# Recognition of a helical face of an ATP-cone protein by a minibinder

A tryptophan, set among leucine, valine and phenylalanine side chains, was the most distinctive residue of this binding site. It belonged to a largely helical surface of the target, an ATP-cone domain-containing protein from Candidatus Woesebacteria, and the binder was a 70-residue minibinder. All structures and effects described here came from computation, and none was measured by experiment.

Target sequence: MTLAVLKRDGTTEDWDSEKVRRSIVSSGGTTEEGESITKLIEVWAHRFAENDVVKSVDVKAKVIELMKAVNSAFTTAYEEYQKVR

Starting binder sequence: QNEEIRIVLELAAKELEKYPVDTDESLDKIFENVAKELEPKFPGGIARILLKIFKKIIYIIRKDALKKKQ

A model of the two together, with the target as the first chain:
């Protein structure tokens, strides 16, 4: 089963869990938080993708929701990181 | 860092791989399992806080399942 990400510009790319993990760690998450939140995002994406596609904006929003539930300071850093990307 | 946060996130991923989140029965099972894991590891007040965070995480994931049904 192949999951793809639909980007804002209309192009698609293959799902890449390492990209998600790196973005979490770059936002100030610990290595373990990066790994664990990425696992949650993978489960979420596979369950809620439409025709094996999930929108990149939805992925980012879900990551922010999860980080807010866990650590508001961590979530604030992630939001700032996403502004420049 | 935050060992407690790591444990909660790992339990969430583990339980979500085993159980669907779109029924009240599956949520009760998930919460029961996690409560049993947390209670012996942490003082009761801390275990209760961690369970609240865990429930919030699962609810965030379940919220999208409910939206898709509409």
């Amino acid at each position: 089963m192949t999951l793809a990400v639909l980007k804002r510009d209309g192009t698609t790319e293959d799902w890449d869990s390492e990209k998600v993990r790196r973005s979490i760690v770059s936002s100030g998450g610990t290595t373990e938080e990066g790994e664990s939140i990425t696992k949650l995002i993978e489960v979420w994406a596979h369950r809620f993708a439409e025709n094996d596609v999930v929108k990149s904006v939805d992925v980012k929003a879900k990551v922010i929701e999860l980080m807010k539930a866990v650590n508001s300071a961590f979530t604030t850093a992630y939001e700032e990181y996403q502004k420049v990307r | 860092q935050n060992e407690e946060i790591r444990i909660v996130l790992e339990l969430a991923a583990k339980e979500l791989e085993k159980y669907p989140v779109d029924t009240d029965e599956s949520l009760d099972k998930i919460f029961e399992n996690v409560a049993k894991e947390l209670e012996p590891k942490f003082p009761g007040g801390i275990a209760r806080i961690l369970l609240k965070i865990f429930k919030k995480i699962i609810y965030i994931i379940r919220k999208d399942a409910l939206k898709k049904k509409q």

In the starting model, binder helix 1 ran along target Glu32, Ser36, Ile37, Lys39 and Leu40, while helix 3 lay against target Trp44, Phe48 and the stretch from Lys62 to Val70. Each trial mutated the best design available at the time, called the working design.

Trial 1. For P40A, predicted binding to the target held steady. Binder position 40 lay in helix 2, where neither proline nor alanine made lasting contact with the target. Binder Ala12 lost its contact with target Leu40 at no evident cost, and the mutation was not kept.

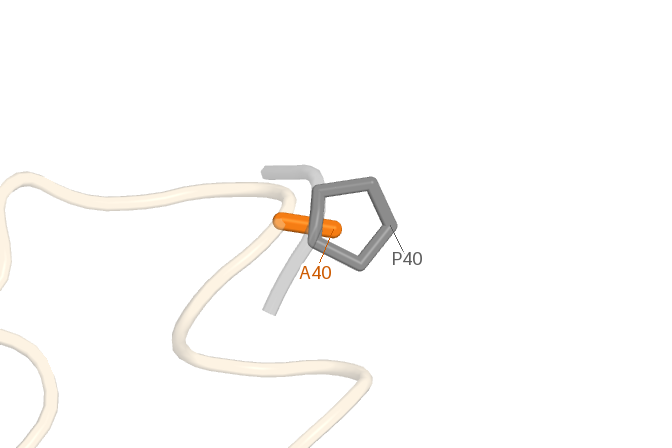
Close-up of P40A, with the old side chain gray and the new one orange; target residues, blue in the close-ups, are too distant to appear here. These views use one predicted model apiece and draw its polar contacts as dashes; the discussion ignores those that don't recur across predictions.

Trial 2. With L9V in place, predicted binding was stronger than for the working design. In helix 1, binder Leu9 had rested on target Ser36, Ile37 and Val70. Valine kept Ser36 and Ile37 but exchanged Val70 for Leu40, suggesting that a shorter, branched side chain sat better against that target helix. Elsewhere, binder Gln1 met target Phe74, binder Glu10 met target Lys39, and binder Lys52 formed a salt bridge with target Glu80, although binder Ala12 and Asp64 lost some packing. L9V was carried forward.

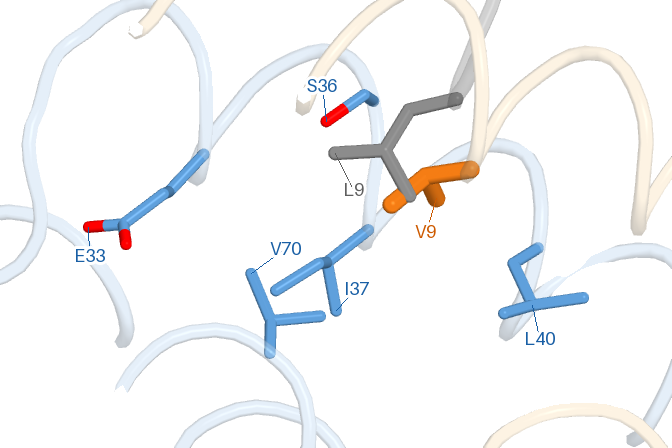
Close-up of L9V with target Glu33, Ser36, Ile37, Leu40 and Val70.

Trial 3. Variant R6K had a higher predicted affinity than the working design. Binder Arg6, in helix 1, had simply leaned on target Glu32. Lysine preserved that contact, reached target Ser36 and formed a salt bridge with target Glu35. Since both residues are positively charged, the gain probably came from better placement of the charge on this acidic patch. The bridge from binder Lys52 to target Glu80 disappeared, and R6K was kept.

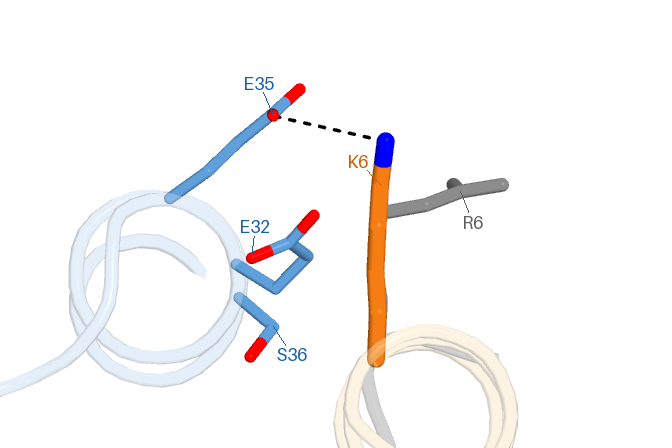
Close-up of R6K with target Glu32, Glu35 and Ser36.

Trial 4. For N2S, computed binding was higher. Near the start of helix 1, binder Asn2 had touched target Thr30 and Glu32, whereas serine touched only Glu32. No new contact explained the gain, though a small polar residue may have fitted this helix end more easily. N2S joined the working design.

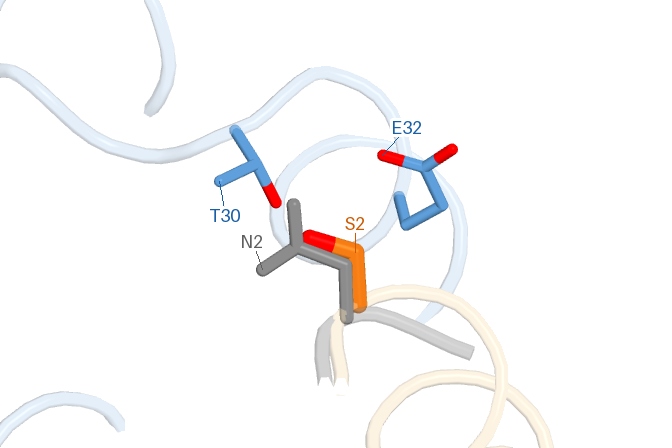
Close-up of N2S with target Thr30 and Glu32.

Trial 5. With R62H in place, modelled binding was far weaker than for the working design. Neither arginine nor histidine at this helix 3 position engaged the target consistently, so any effect was presumably indirect. Binder Leu16 gained target Val43 and Arg47, and binder Ile57 gained target Leu40, while binder Lys6 and Glu10 left target Ser36 and binder Val9 left target Ile37. The pattern suggested that helix 1 had shifted to a poorer position. Binder Arg62 was retained.

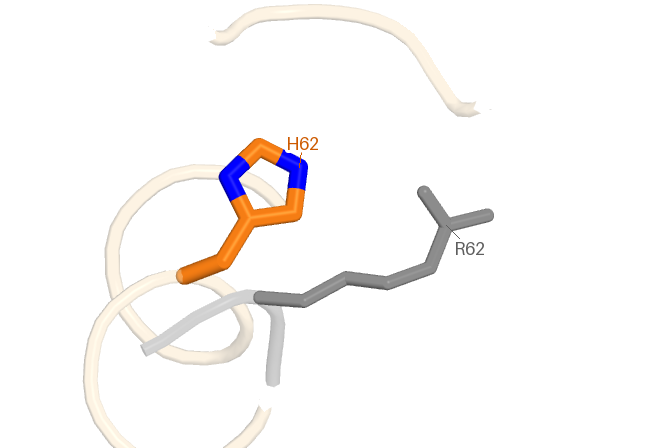
Close-up of R62H, with no target residue near enough to be drawn.

Trial 6. Variant K63R had a much lower predicted affinity than the working design. Binder Lys63, in helix 3, had formed a salt bridge with target Glu65, but arginine found no stable partner despite its equal charge. Binder Glu10 also stopped packing against target Lys39, and new contacts from binder Ile61 to target Trp44 and from binder Lys68 to the backbone of target Ala49 did not compensate. The broken bridge was the most visible change, but it did not by itself account for so large a fall. The mutation was dropped.

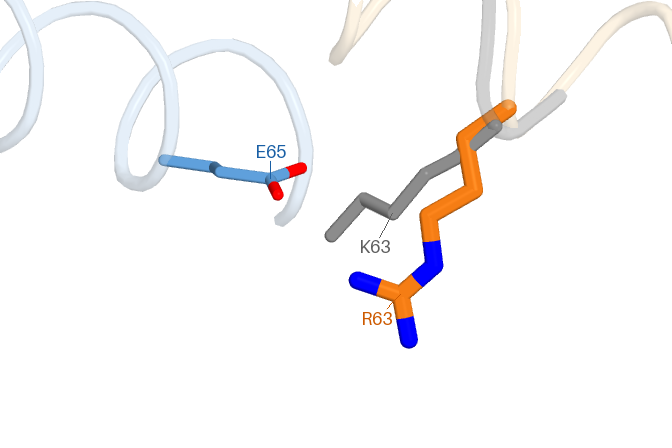
Close-up of K63R with target Glu65.

Trial 7. For I49R, predicted binding was essentially unchanged. Binder Ile49, in helix 3, had lain against target Phe74, Ala77 and Tyr81, and arginine gave up this nonpolar packing. Binder Ile53 also lost target Phe74, while binder Ile61 gained target Trp44. Either that end of the interface contributed little or the gain offset the losses. The working design kept Ile49.

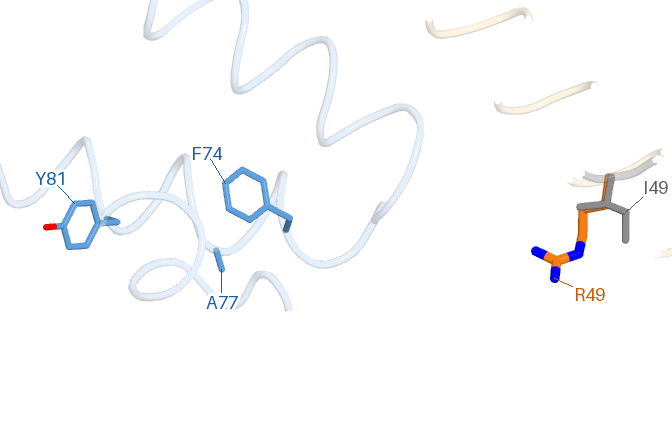
Close-up of I49R with target Phe74, Ala77 and Tyr81.

Trial 8. With E10T in place, binding was predicted to be weaker than for the working design. Binder Glu10, in helix 1, had packed against target Ser36 and Lys39 and paired its charge with that lysine. Threonine, shorter and neutral, only grazed Ser36. Loss of the salt bridge and its accompanying packing was the likely cause, and new contacts from binder Glu4 and Leu50 to target Phe74 did not make up for it. Binder Glu10 stayed.

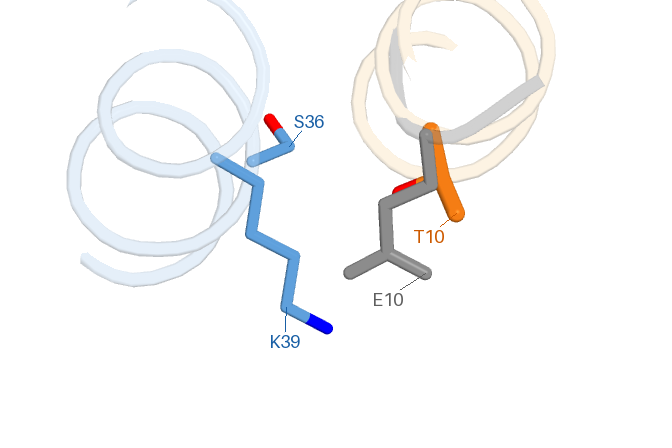
Close-up of E10T with target Ser36 and Lys39.

Trial 9. Variant L16P fell far below the working design in computed affinity. The backbone hydrogen bond from this helix 1 position to target Arg47 survived, and proline even added contact with target Val43. Other packing appeared at target Lys39, Leu40 and Trp44, but at the start of the helix binder Ser2 lost target Glu32 and binder Ile5 lost target Val70. Proline lacks the amide hydrogen that helical bonding requires, so it may have distorted helix 1. It was not adopted.

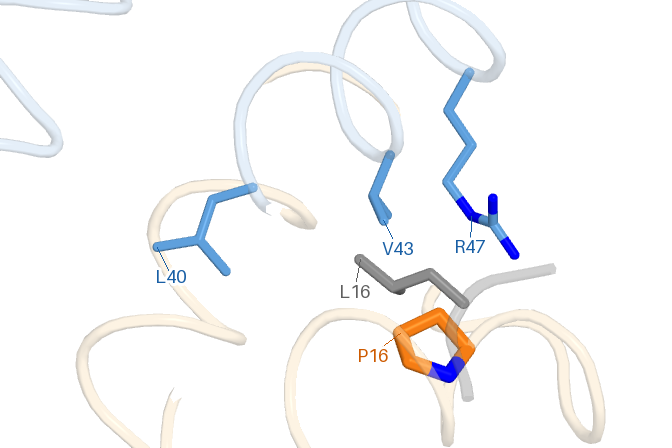
Close-up of L16P with target Leu40, Val43 and Arg47.

Trial 10. For E3N, modelled binding stayed level. Binder Glu3, in helix 1, had placed its negative charge near that of target Glu32. Asparagine removed this pairing of like charges and only brushed the target residue. The lack of benefit suggested that any repulsion had been mild, and the working design stood.

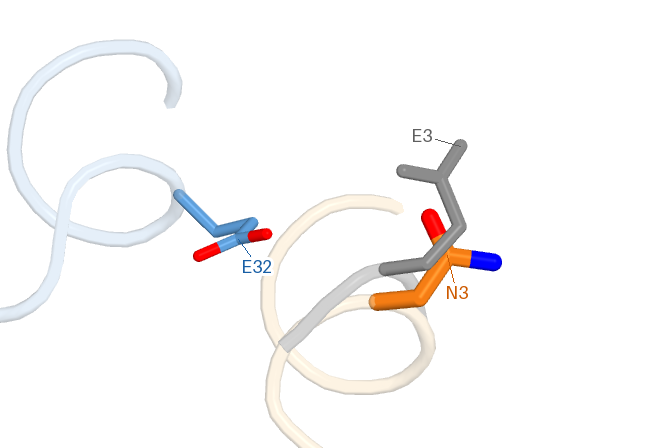
Close-up of E3N with target Glu32.

Trial 11. With Q1M+S2H in place, predicted binding was far weaker than for the working design. At the binder's N-terminus, Met1 kept the glutamine's contact with target Phe74 and added Ala77, while binder His2 kept target Glu32 and added Phe74. Helix 3 gained contacts with target Ser72 and Glu80, but binder Ile5 lost target Val70 and binder Ile53 lost target Phe74. The bulkier terminus may have displaced more useful hydrophobic packing, though neither mutation could be blamed individually. Both were discarded.

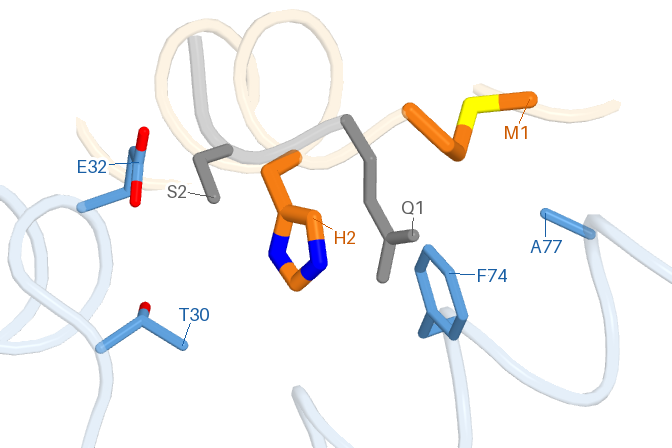
Close-up of Q1M+S2H with target Thr30, Glu32, Phe74 and Ala77.

Trial 12. Variant E3Y was similar to the working design in predicted affinity. Tyrosine also removed the negative charge beside target Glu32, but its ring found no lasting contact. With acidic, neutral polar and aromatic residues faring alike, binder position 3 appeared to matter little. Glutamate remained there.

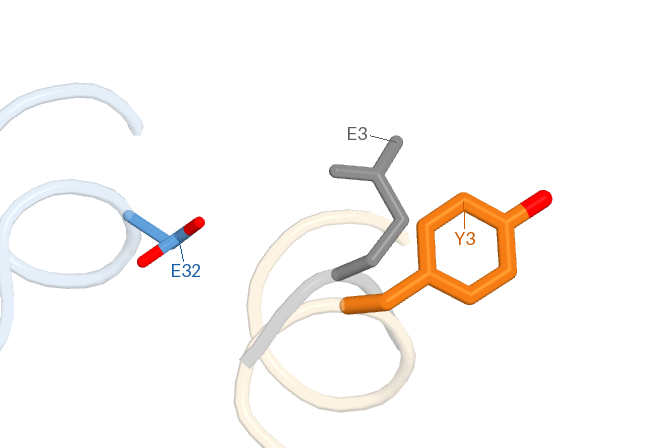
Close-up of E3Y with target Glu32.

Trial 13. For E17A+I61F, predicted binding was higher. In helix 3, binder Ile61 had reached only target Phe48, whereas phenylalanine spread across Leu40, Val43, Trp44 and Phe48. In helix 1, binder Glu17 had rested on target Val43, and alanine merely skimmed Val43 and Arg47. Binder Ala13 also gained target Lys39, and binder Ile57 gained target Leu40. A broad ring plausibly suited this aromatic and aliphatic patch, and trimming the glutamate may have made room, but this trial did not separate the two effects. Both mutations were carried forward.

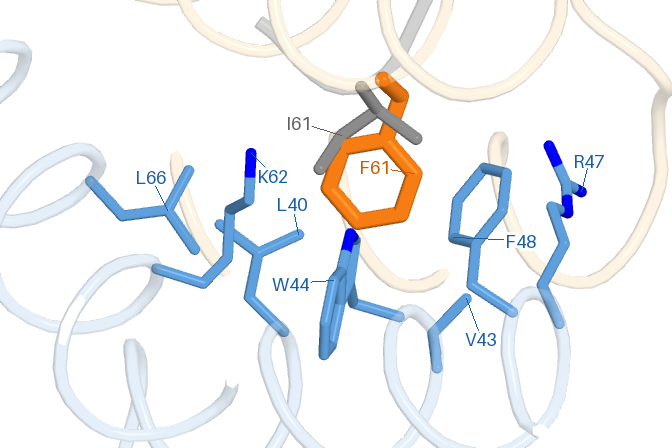
Close-up of I61F with target Leu40, Val43, Trp44, Arg47, Phe48, Lys62 and Leu66.

Trial 14. With F61L in place, computed binding was weaker than for the working design. Leucine made only glancing contact with target Leu40, Trp44 and Phe48, where the ring had packed closely. Binder Ala12 and Leu16 picked up contacts on that patch, but binder Ile53, Ile57 and Ile60 lost target Val70, Leu40 and Leu66, respectively. Because binder Ala17 was present in both designs, this comparison isolated position 61 and suggested that the ring's size and shape mattered beyond hydrophobicity alone. Binder Phe61 was retained.

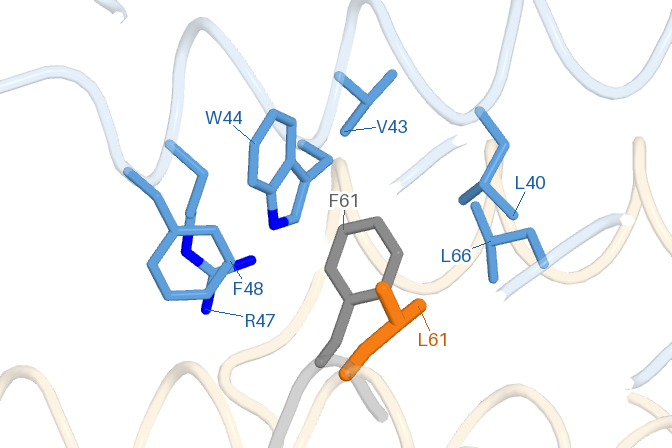
Close-up of F61L with target Leu40, Val43, Trp44, Arg47, Phe48 and Leu66.

Trial 15. Variant E3H+A65I had a lower predicted affinity than the working design. Binder His3 shed the like charge near target Glu32 and made no persistent contact. Late in helix 3, binder Ala65 had sat against target Phe48, but the larger isoleucine met Arg47 instead. Target Val70 exchanged binder Ile53 for Val9 and Ile57, and binder Lys56 lost target Ala73. The earlier tolerance at position 3 made A65I the likelier cause, although it was not tested alone. Neither mutation was kept.

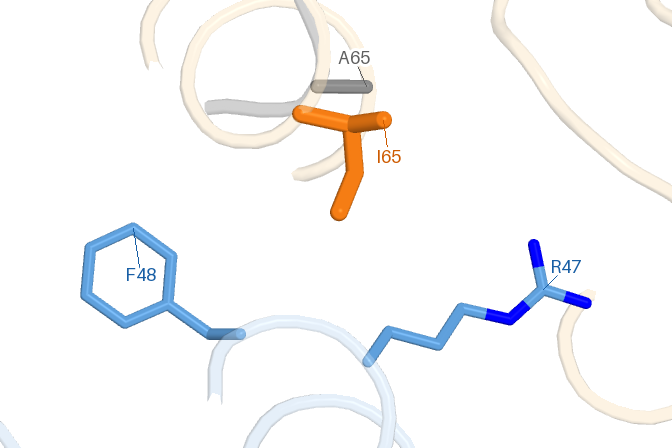
Close-up of A65I with target Arg47 and Phe48.

Trial 16. For K63S+K68E, modelled binding was steady. In helix 3, binder Ser63 gave up the salt bridge with target Glu65. Binder Glu68 lost the lysine's hydrogen bond to the backbone of target Arg47 but still lay against Phe48. Some packing on target Phe74 and Ala77 also disappeared. Both polar links therefore seemed dispensable here, which argued against the broken bridge as the sole explanation for K63R. The pair was not carried forward.

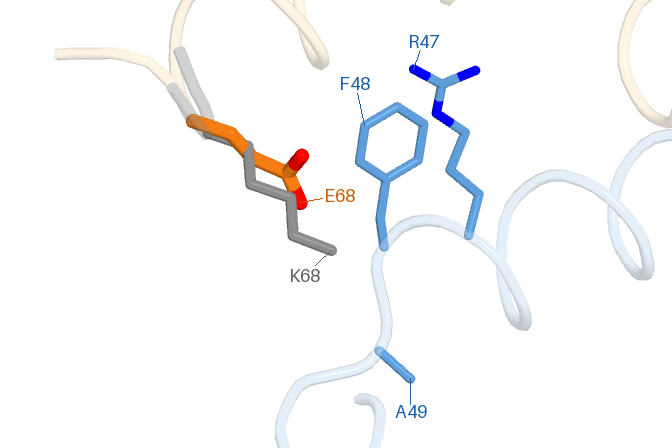
Close-up of K68E with target Arg47, Phe48 and Ala49.

Trial 17. With I49R+K63E in place, predicted binding was about the same as for the working design. Binder Arg49 abandoned target Phe74 and Ala77, and binder Glu63 could not pair with target Glu65. Binder Gln1 and Ile5 also left target Phe74, and binder Ile53 left target Val70. The result again suggested that these helix 3 positions contributed little directly, and it left the large penalty for arginine at position 63 unexplained. The working design was unchanged.

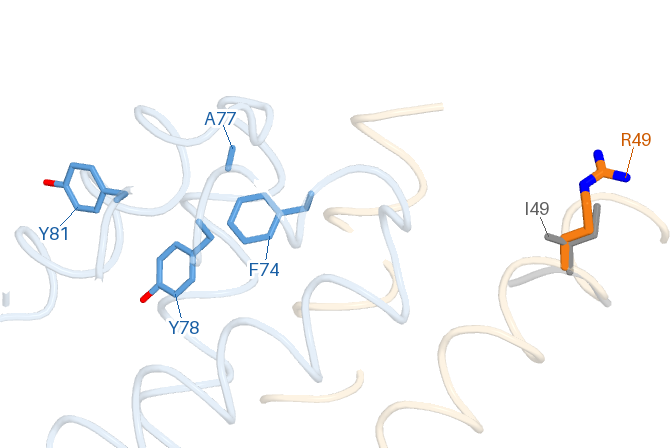
Close-up of I49R with target Phe74, Ala77, Tyr78 and Tyr81.

The best design was the one reached in trial 13, carrying N2S+R6K+L9V+E17A+I61F. Its predicted binding was far better than that of the starting design, and its interface was modelled with confidence.

Final binder sequence: QSEEIKIVVELAAKELAKYPVDTDESLDKIFENVAKELEPKFPGGIARILLKIFKKIIYIFRKDALKKKQ

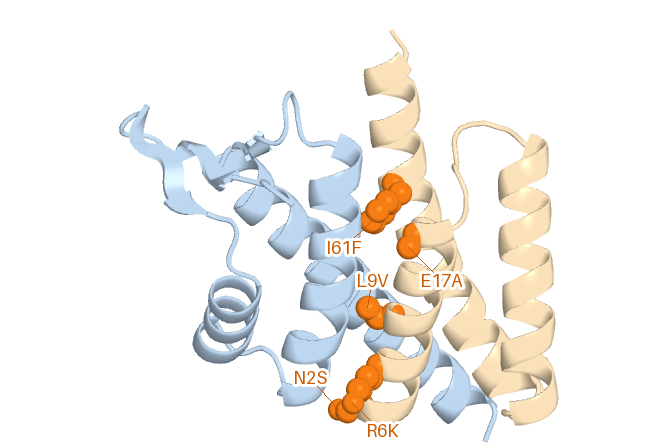
The whole final complex, with the target pale blue, the binder pale orange and the side chains that differ from the start shown as orange spheres.

Against this target, the predictions favored a hydrophobic center with well-placed charges beside it. The center called for an aromatic ring at binder position 61, covering target Leu40, Val43, Trp44 and Phe48, accompanied in the best design by alanines at binder positions 17 and 65 and isoleucines at 53, 57 and 60. Along helix 1, the predictions favored a small serine at position 2, a compact valine at 9, lysine at 6 to pair with target Glu35, and glutamate at 10 to pair with target Lys39. Binder positions 3, 40, 49 and 68 appeared more permissive, and 63 accepted serine or glutamate in the combinations tried. The predictions weighed against proline at binder position 16, threonine at 10, leucine at 61, histidine at 62 and arginine at 63, and against the paired mutations that added bulk at the N-terminus or at position 65.